# Substitutions in an antibody Fv against NusA

The target is the probable transcription termination protein NusA from Thermoprotei archaea. The site is a mostly helical surface where a hydrophobic patch lies among charged side chains.

Target sequence: MPEIKLTPEGMRFLSLFQDFTKVTARDCIIDEEGNRIVFLVDPSDMGLAIGKNGANVKRLRKVLNREVEVVAYSNSLEDMVKNLMMPARVRSIRLVQTDSKKTLYITVAGEDKGLAIGKNGKNVSRAKLILKRYMDVDSVVIV

Starting Fv: VH: QVQLVQSGAEVKKPGASVKVSCKASGYTFTSYVIHWVRQAPGQGLEWMGYINPSKGTAKYNEKFRGKATMTSDTSASTAYMELSSLRSDDTAVYYCARESDLGIEFAYWGQGTTVTVSS VL: DIVMTQSPSTLSASVGDRVTITCKASQDIVFVLAWYQQKPGKAPKLLISDASTLESGVPSRFSGSGSGTEFTLTISSLQPDDFATYFCQQVLISPYTFGQGTKLEIK

Predicted complex (target, then binder):
Amino acid sequence: MPEIKLTPEGMRFLSLFQDFTKVTARDCIIDEEGNRIVFLVDPSDMGLAIGKNGANVKRLRKVLNREVEVVAYSNSLEDMVKNLMMPARVRSIRLVQTDSKKTLYITVAGEDKGLAIGKNGKNVSRAKLILKRYMDVDSVVIV
Amino acid sequence: QVQLVQSGAEVKKPGASVKVSCKASGYTFTSYVIHWVRQAPGQGLEWMGYINPSKGTAKYNEKFRGKATMTSDTSASTAYMELSSLRSDDTAVYYCARESDLGIEFAYWGQGTTVTVSS
Amino acid sequence: DIVMTQSPSTLSASVGDRVTITCKASQDIVFVLAWYQQKPGKAPKLLISDASTLESGVPSRFSGSGSGTEFTLTISSLQPDDFATYFCQQVLISPYTFGQGTKLEIK
């Protein structure tokens, strides 16, 4: 796992997340352009982090006054991509490197392409941020 | 339907230890943390910490670090709190509590366990 | 730690009265505040969550308001069952601190 450096603001969000959800997140990604905070948690903690009927996430959005998303973390590129793309069904992935650029092609079920990209590209943008940070992926293409 | 049933009252001498149990029923035990709250005679309520049964990890109010040890047994749906090196000022009622179904406030409470420490 | 200060410490009132109990936080807790009722020898009972949300089974004469650092619990028409001690609690940042309590007594 590459070294991840947290800002003072990021550390404050992680502390608040833990106090509120009782889950220790692995990391948080502050997406200024998307006006959201994305928390990465162990898969086994997803239920507690989200809360029954999503109640914890809904309340966190009100407290933080911005969008809050929770994503299950994996060390496996394929599993991480599956987690990022949910509920879109991932069929396969292909990582292509040319010189200094790594491009990840993600093949989803035909009817799920809109889900994978998300409204205004918000979901694929989230995937790009996280995969760049953890997997050194420079570009993501939904097929 | 959610129910928390605590172990009975304890009388202890200074220097001893005590372990209070909190048996949960009516919900999935690993889906919620169990908080511990104390109330000294004639005093208010004081949050001590919680145990996360799914991870087996606890978080403590720093005031009680080293005094309290919080654990759980998922096969028995039971949370425990052990108090060590008891002093007379540890005399209190100790409650376990669970958060509401959709919130983080303490909706479900055990009946309380009175621990009396006297020489 | 966030200090929760209730006022008054003791309140004497008659059946039918409108009573107000206040709770002040030493720092901004947004709306993440609970109100509890406790009768002698009993565990606390949750009345209000998120500063103003009435818990199921709690009579509608109870209401909560406020945000930031100042909060109130109001009983619009006091009933005999309402004589008890009331606690506020912030649940935003650990340690999850309680107010010192307000004892509501029959006049």
């Amino acid at each position: 796992m590459p070294e991840i450096k947290l800002t003072p603001e990021g550390m404050r969000f992680l502390s608040l997340f833990q106090d509120f959800t009782k889950v220790t997140a692995r990391d948080c990604i502050i997406d200024e352009e998307g006006n959201r905070i994305v928390f990465l948690v162990d898969p086994s903690d997803m239920g507690l982090a989200i809360g029954k009927n999503g109640a914890n996430v809904k309340r966190l959005r009100k407290v933080l006054n911005r969008e809050v998303e929770v994503v299950a973390y994996s060390n496996s590129l394929e599993d991480m991509v599956k987690n990022l793309m949910m509920p879109a069904r991932v069929r396969s992935i292909r990582l292509v490197q040319t010189d200094s650029k790594k491009t990840l092609y993600i093949t989803v079920a035909g009817e799920d392409k809109g889900l994978a990209i998300g409204k205004n590209g918000k979901n694929v943008s989230r995937a790009k941020l996280i995969l760049k940070r953890y997997m050194d992926v420079d570009s993501v293409v939904i097929v | 339907q959610v129910q928390l049933v605590q172990s009975g009252a304890e009388v202890k001498k200074p220097g001893a230890s005590v372990k209070v149990s909190c048996k949960a029923s009516g919900y999935t035990f690993t889906s919620y943390v169990i908080h511990w709250v104390r109330q000294a005679p004639g005093q208010g309520l004081e949050w001590m910490g919680y145990i996360n049964p799914s991870k087996g990890t606890a978080k403590y109010n720093e005031k009680f670090r080293g005094k309290a040890t919080m654990t759980s047994d998922t096969s028995a749906s039971t949370a425990y709190m052990e108090l060590s090196s008891l002093r007379s000022d540890d005399t209190a009622v100790y409650y376990c509590a669970r958060e509401s179904d959709l919130g983080i406030e303490f909706a479900y409470w055990g009946q309380g366990t009175t621990v009396t420490v006297s020489s | 730690d966030i200090v929760m200060t209730q006022s008054p410490s003791t309140l004497s009132a008659s059946v039918g009265d409108r009573v107000t109990i206040t709770c002040k936080a030493s720092q901004d807790i947004v709306f993440v505040l609970a109100w509890y009722q406790q009768k002698p020898g009993k565990a606390p009972k949750l009345l209000i969550s998120d500063a103003s949300t009435l818990e199921s089974g709690v009579p509608s004469r109870f209401s909560g308001s406020g945000s930031g650092t100042e909060f109130t619990l109001t009983i619009s028409s006091l009933q005999p069952d309402d004589f008890a001690t009331y606690f506020c609690q912030q649940v935003l940042i650990s340690p999850y601190t309680f107010g010192q309590g307000t004892k509501l007594e029959i006049k």

Structures and binding outcomes here are all in silico predictions, not measurements. Numbering is sequential along each chain. Antibody residues are marked heavy-chain or light-chain, and unmarked residues belong to NusA.

At the start, heavy-chain V33, Y50 and E99 surround target K22. Light-chain F31, V32 and L92 and heavy-chain I104 cover the patch of target L16, F20 and V63. Further salt bridges reach target D19, D42, D45, K52 and R59. Each mutant is built on, and compared with, the best design so far, called the incumbent.

## Heavy-chain Y50T

Heavy-chain Y50T ranks far lower than the starting design and is dropped. The CDR-H2 tyrosine rests against target K22, and with threonine the complex has no reliable predicted arrangement. A short side chain probably cannot replace a ring lying along the lysine's hydrocarbon stem.

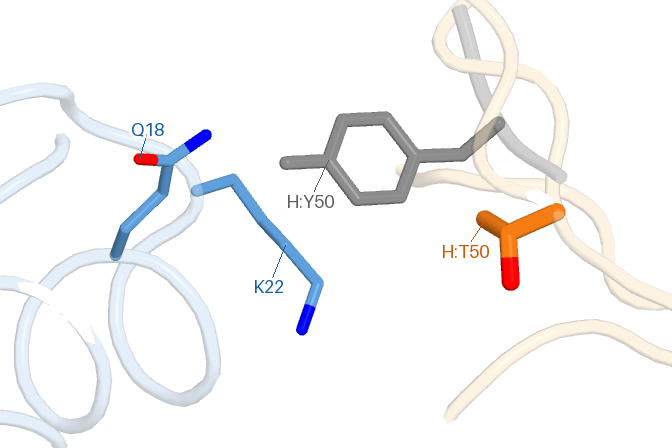
Heavy-chain Y50T near target Q18 and K22, with the old side chain gray, the new one orange and target residues blue. Throughout, dashed lines are the polar contacts of just the one model drawn; the discussion ignores those that don't recur across predictions.

## Heavy-chain S31Y with light-chain V32Y and S94A

Computed binding goes down sharply with heavy-chain S31Y plus light-chain V32Y and S94A, and none is kept. Beforehand, heavy-chain S31 grazes target L48, light-chain V32 sits against target F20, and light-chain S94 hydrogen-bonds to target D19. The mutant cannot be placed with confidence. Crowding by the tyrosines or loss of the hydroxyl that meets D19 could be responsible, but these effects are not separated.

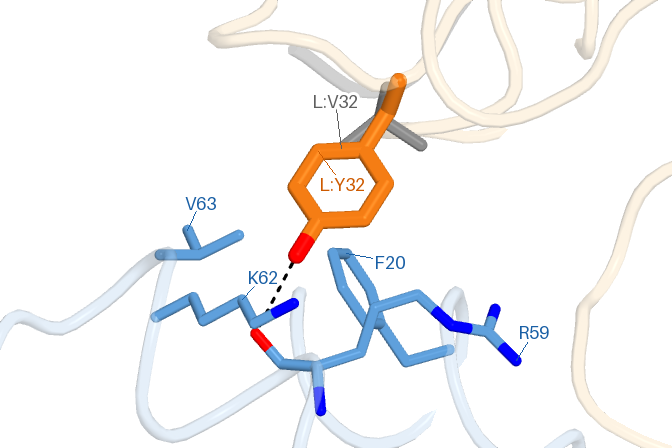
Light-chain V32Y with target F20, R59, K62 and V63.

## Light-chain I93V

Light-chain I93V ranks about level with the incumbent, which stays. Both side chains at this CDR-L3 position only brush target L16 and D19, so removing a methyl group appears to matter little.

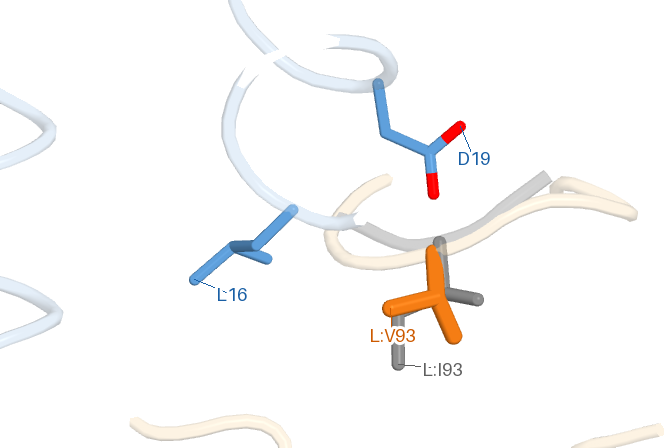
Light-chain I93V beside target L16 and D19.

## Heavy-chain K55N and E99Y with light-chain V30Y

The mutant combining heavy-chain K55N and E99Y with light-chain V30Y underperforms badly in silico and is set aside. In the incumbent, heavy-chain K55 pairs with target D42 and D45 and hydrogen-bonds to S44, while heavy-chain E99 pairs with target K22. Light-chain V30 hardly reaches target V63. No dependable pose emerges for the mutant. Removing complementary charges is a plausible cause, though no single substitution can be blamed.

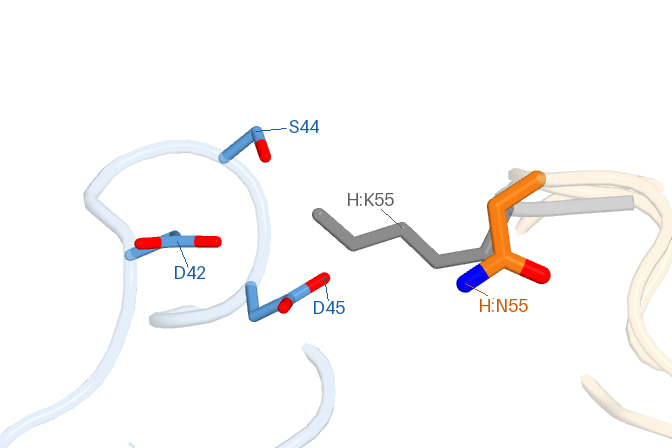
Heavy-chain K55N with target D42, S44 and D45.

## Heavy-chain I104L

Heavy-chain I104L ranks higher and becomes the incumbent. Leucine at this CDR-H3 position lies against target F20 and R59, as isoleucine does. The contacts change elsewhere: light-chain Y96 gains packing and a hydrogen bond with target D19, while light-chain V32 leaves target F20. Moving the side chain's branch point may let neighboring loops settle more favorably.

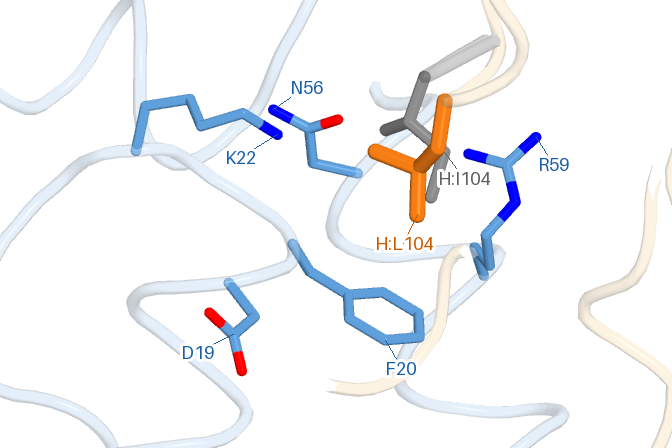
Heavy-chain I104L among target D19, F20, K22, N56 and R59.

## Heavy-chain L102E

With heavy-chain L102E, computed binding goes up, and the substitution is carried forward. The CDR-H3 leucine contacts target K52 and A55 and makes a backbone hydrogen bond to R59. Glutamate keeps these and adds packing and a hydrogen bond with N53. A carboxylate seems well suited to this polar loop, which offers an amide donor beside a positive charge.

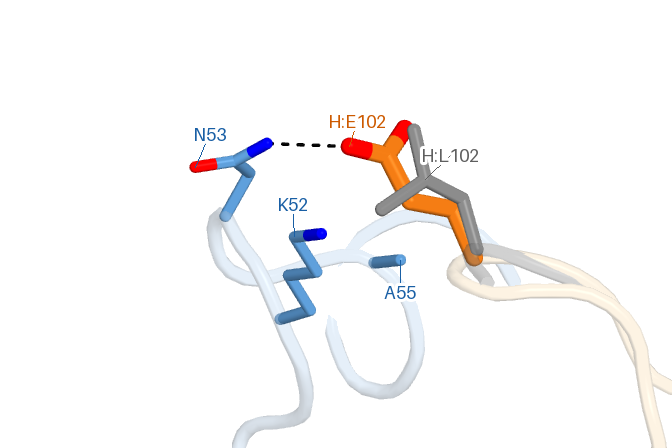
Heavy-chain L102E with target K52, N53 and A55.

## Heavy-chain G103Y

Heavy-chain G103Y ranks far worse, so glycine stays. Tyrosine, like glycine, makes only marginal contact with target R59, and neighboring heavy-chain E102 loses its contacts with target K52 and N53. CDR-H3 may need glycine's small size or backbone freedom to present the glutamate.

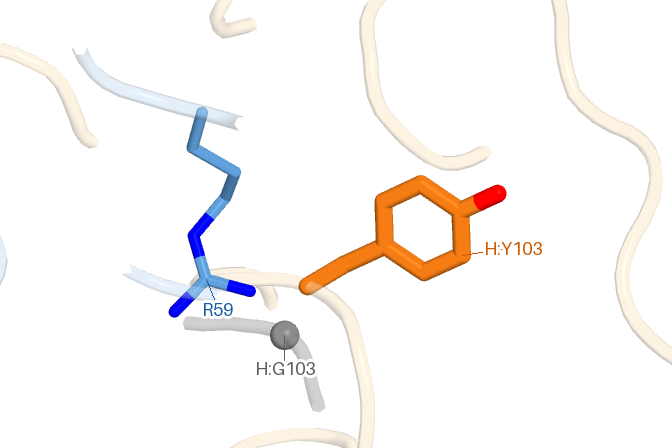
Heavy-chain G103Y beside target R59.

## Heavy-chain E102Q

Computed binding goes down steeply for heavy-chain E102Q, and glutamate is retained. Glutamine keeps the packing against target A55 but loses K52, N53 and the backbone hydrogen bond to R59. Heavy-chain D101 also loses its salt bridge to target K52, although heavy-chain E105 gains one to target R59. Since glutamine and glutamate are similar in size, the amide's different charge and hydrogen bonding probably unsettle the loop. Charge alone is not the whole explanation, because neutral leucine does keep contact with K52.

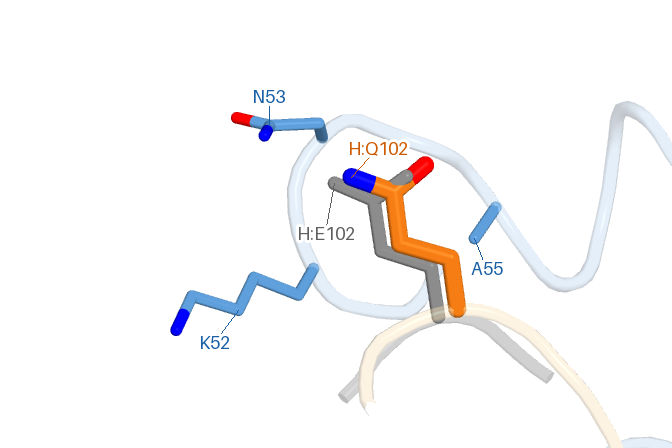
Heavy-chain E102Q with target K52, N53 and A55.

## Heavy-chain Y50H with light-chain I93V

Together, heavy-chain Y50H and light-chain I93V underperform in silico, leaving the incumbent in place. Histidine still lies against target K22, and valine skims L16 as well as D19, but light-chain Y96 loses its packing on target D19. Because the valine alone is neutral in an earlier background, histidine is the likelier cause, perhaps because its smaller, more polar ring covers the lysine less well.

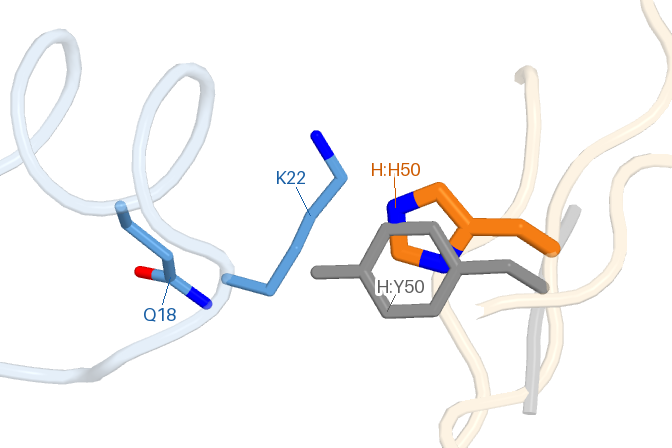
Heavy-chain Y50H near target Q18 and K22.

## Light-chain I29V and V30H

Light-chain I29V with V30H ranks better, and both CDR-L1 substitutions join the incumbent. Light-chain position 29 has no lasting target contact before or after, whereas light-chain H30 settles against target V63, which the old valine scarcely reaches. Target R59 gains packing from light-chain F31 and loses its salt bridge to light-chain D50. Better coverage of the helix may explain the gain, but neither substitution is tested alone.

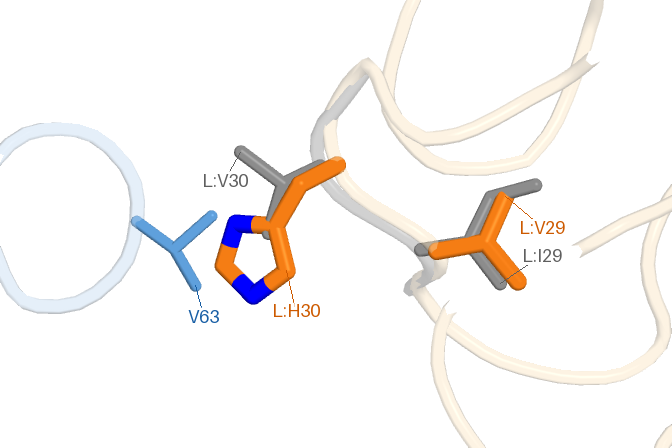
Light-chain V30H and I29V with target V63.

## Heavy-chain E102L and L104I

Reverting CDR-H3 through heavy-chain E102L and L104I ranks lower and is not adopted. The restored leucine lacks the hydrogen bond to target N53 and the contact with A55, and the isoleucine meets F20 but not R59. Hydrogen bonds from heavy-chain N52 to target K22 and from light-chain Y96 to target D19 also disappear. Light-chain V32 and D50 regain target F20 and R59 respectively, apparently without making up the difference.

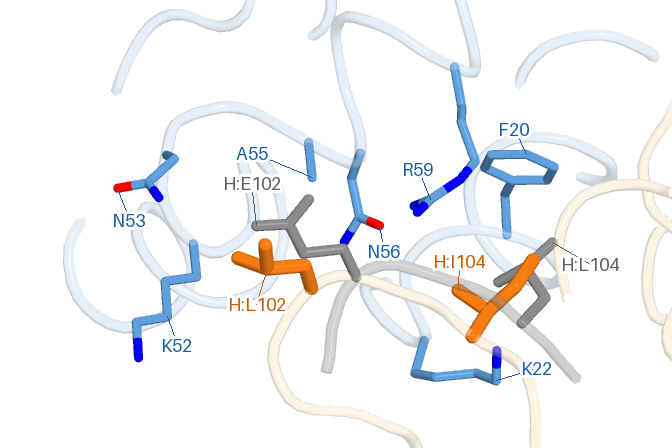
Heavy-chain E102L and L104I among target F20, K22, K52, N53, A55, N56 and R59.

## Heavy-chain Y50V

Heavy-chain Y50V underperforms in silico by a wide margin and is discarded. Valine holds no consistent contact with NusA, and although light-chain Y96 picks up target K22 and the backbone of D19, this does not rescue the mutant. Taken with threonine and histidine, the result suggests that this position needs tyrosine's reach and broad ring.

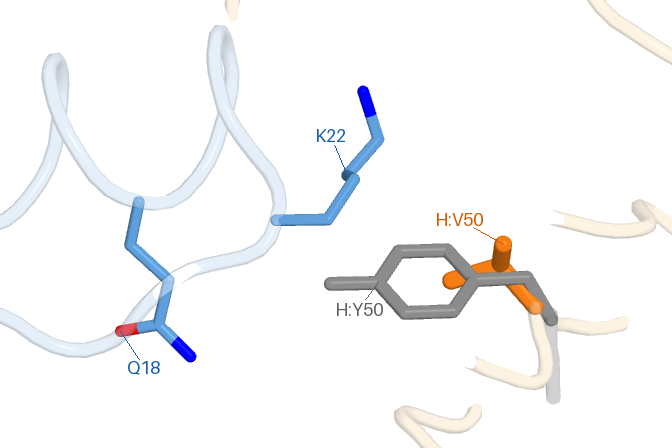
Heavy-chain Y50V near target Q18 and K22.

## Light-chain I93V in the current background

Light-chain I93V again leaves computed binding essentially unchanged, and isoleucine stays. Either residue only grazes target D19, consistent with a peripheral position.

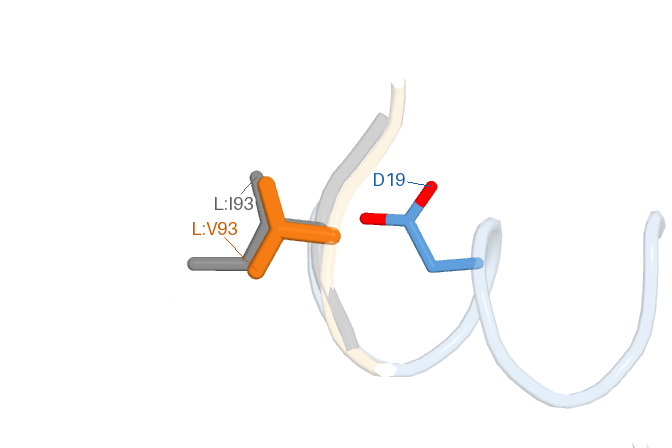
Light-chain I93V beside target D19.

## Heavy-chain N52R and S100L with light-chain L92F

The mutant with heavy-chain N52R and S100L plus light-chain L92F outperforms the incumbent in silico and replaces it. In CDR-H2, arginine keeps asparagine's hydrogen bond to the backbone of target K22, and adds a salt bridge with D45 and packing against L48. In CDR-L3, phenylalanine keeps leucine's contacts with target L16 and F20 and extends to V63. Heavy-chain position 100 makes no stable target contact in either form.

Elsewhere, heavy-chain K55 regains a salt bridge to target D42, and heavy-chain D101 gains packing against target K52. The arginine and phenylalanine both look useful, but the credit belongs to the set.

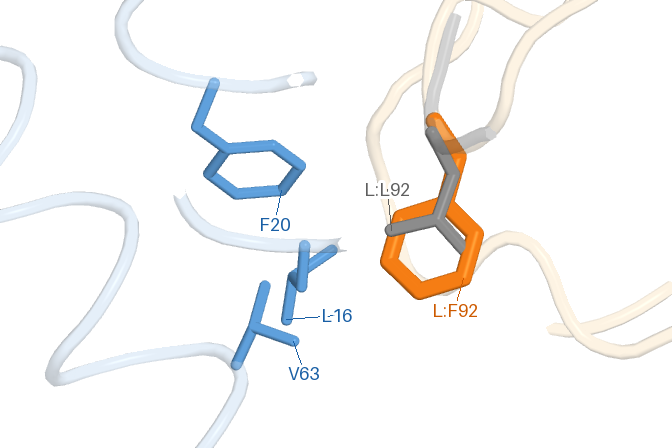
Light-chain L92F with target L16, F20 and V63.

## Light-chain Y96K

Light-chain Y96K ranks about the same and is not carried forward. The CDR-L3 tyrosine's hydrogen bond and packing with target D19 give way to a salt bridge with the same aspartate, apparently an even trade.

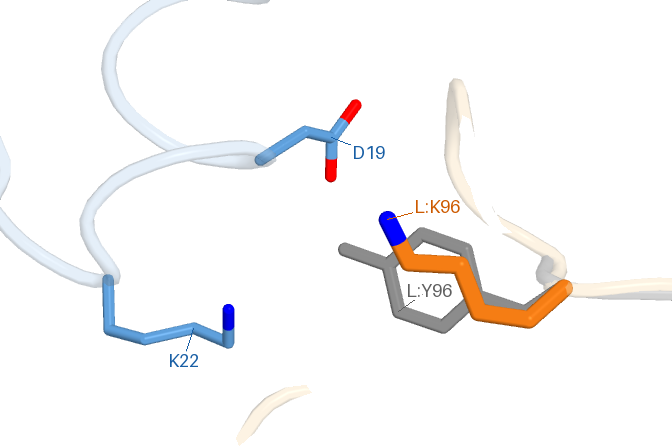
Light-chain Y96K with target D19 and K22.

## Light-chain F31M

Computed binding holds roughly steady with light-chain F31M, so the incumbent stands. The CDR-L1 phenylalanine lies across target R59, K62 and V63, while methionine merely brushes K62. The contacts do not explain why this loss costs so little.

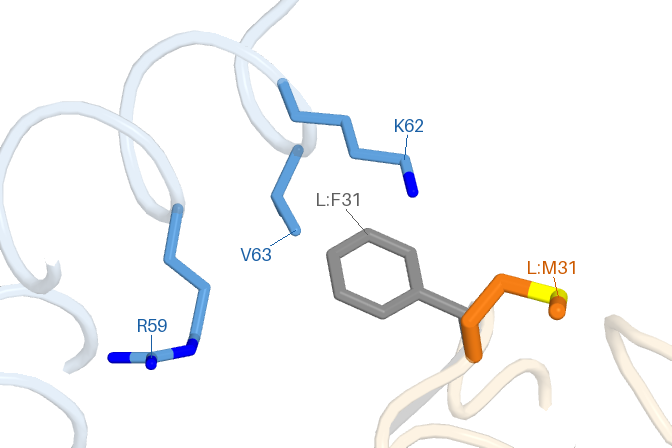
Light-chain F31M with target R59, K62 and V63.

## The final design and what NusA favors

The best design carries heavy-chain N52R, S100L, L102E and I104L with light-chain I29V, V30H and L92F. It ranks far higher than the start, and its interface is predicted with confidence.

Final Fv: VH: QVQLVQSGAEVKKPGASVKVSCKASGYTFTSYVIHWVRQAPGQGLEWMGYIRPSKGTAKYNEKFRGKATMTSDTSASTAYMELSSLRSDDTAVYYCARELDEGLEFAYWGQGTTVTVSS VL: DIVMTQSPSTLSASVGDRVTITCKASQDVHFVLAWYQQKPGKAPKLLISDASTLESGVPSRFSGSGSGTEFTLTISSLQPDDFATYFCQQVFISPYTFGQGTKLEIK

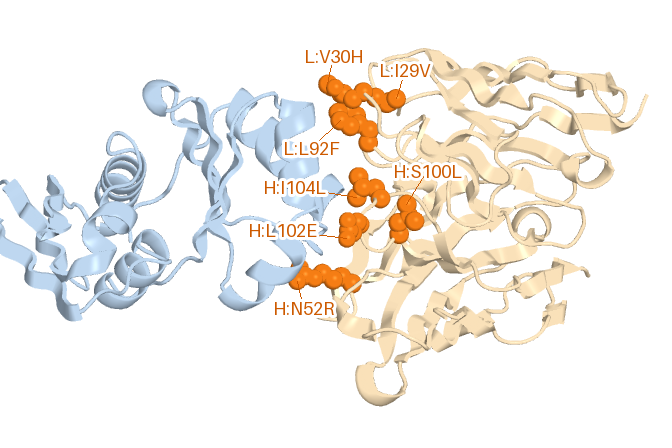
The final complex, with NusA pale blue, the Fv pale orange and side chains that differ from the start as orange spheres.

Around target K22, the predictions favor tyrosine at heavy-chain 50, with heavy-chain V33 and E99 supplying further packing and a countercharge. The best design meets target D42 and D45 with basic residues at heavy-chain 52 and 55, and the target's K52–N53 loop with acidic residues at heavy-chain 101 and 102.

Over target L16, F20 and V63, the favored arrangement is leucine at heavy-chain 104 with rings at light-chain 30 and 92, although those rings are tested only alongside other substitutions. Target D19 takes polar partners: serine at light-chain 94 and either tyrosine or lysine at light-chain 96. Light-chain 31 tolerates methionine, and light-chain 93 tolerates valine.

The predictions disfavor short side chains at heavy-chain 50, glutamine at heavy-chain 102 and tyrosine in place of heavy-chain G103. They also disfavor the combinations that introduce bulky tyrosines while removing existing salt bridges or hydrogen bonds.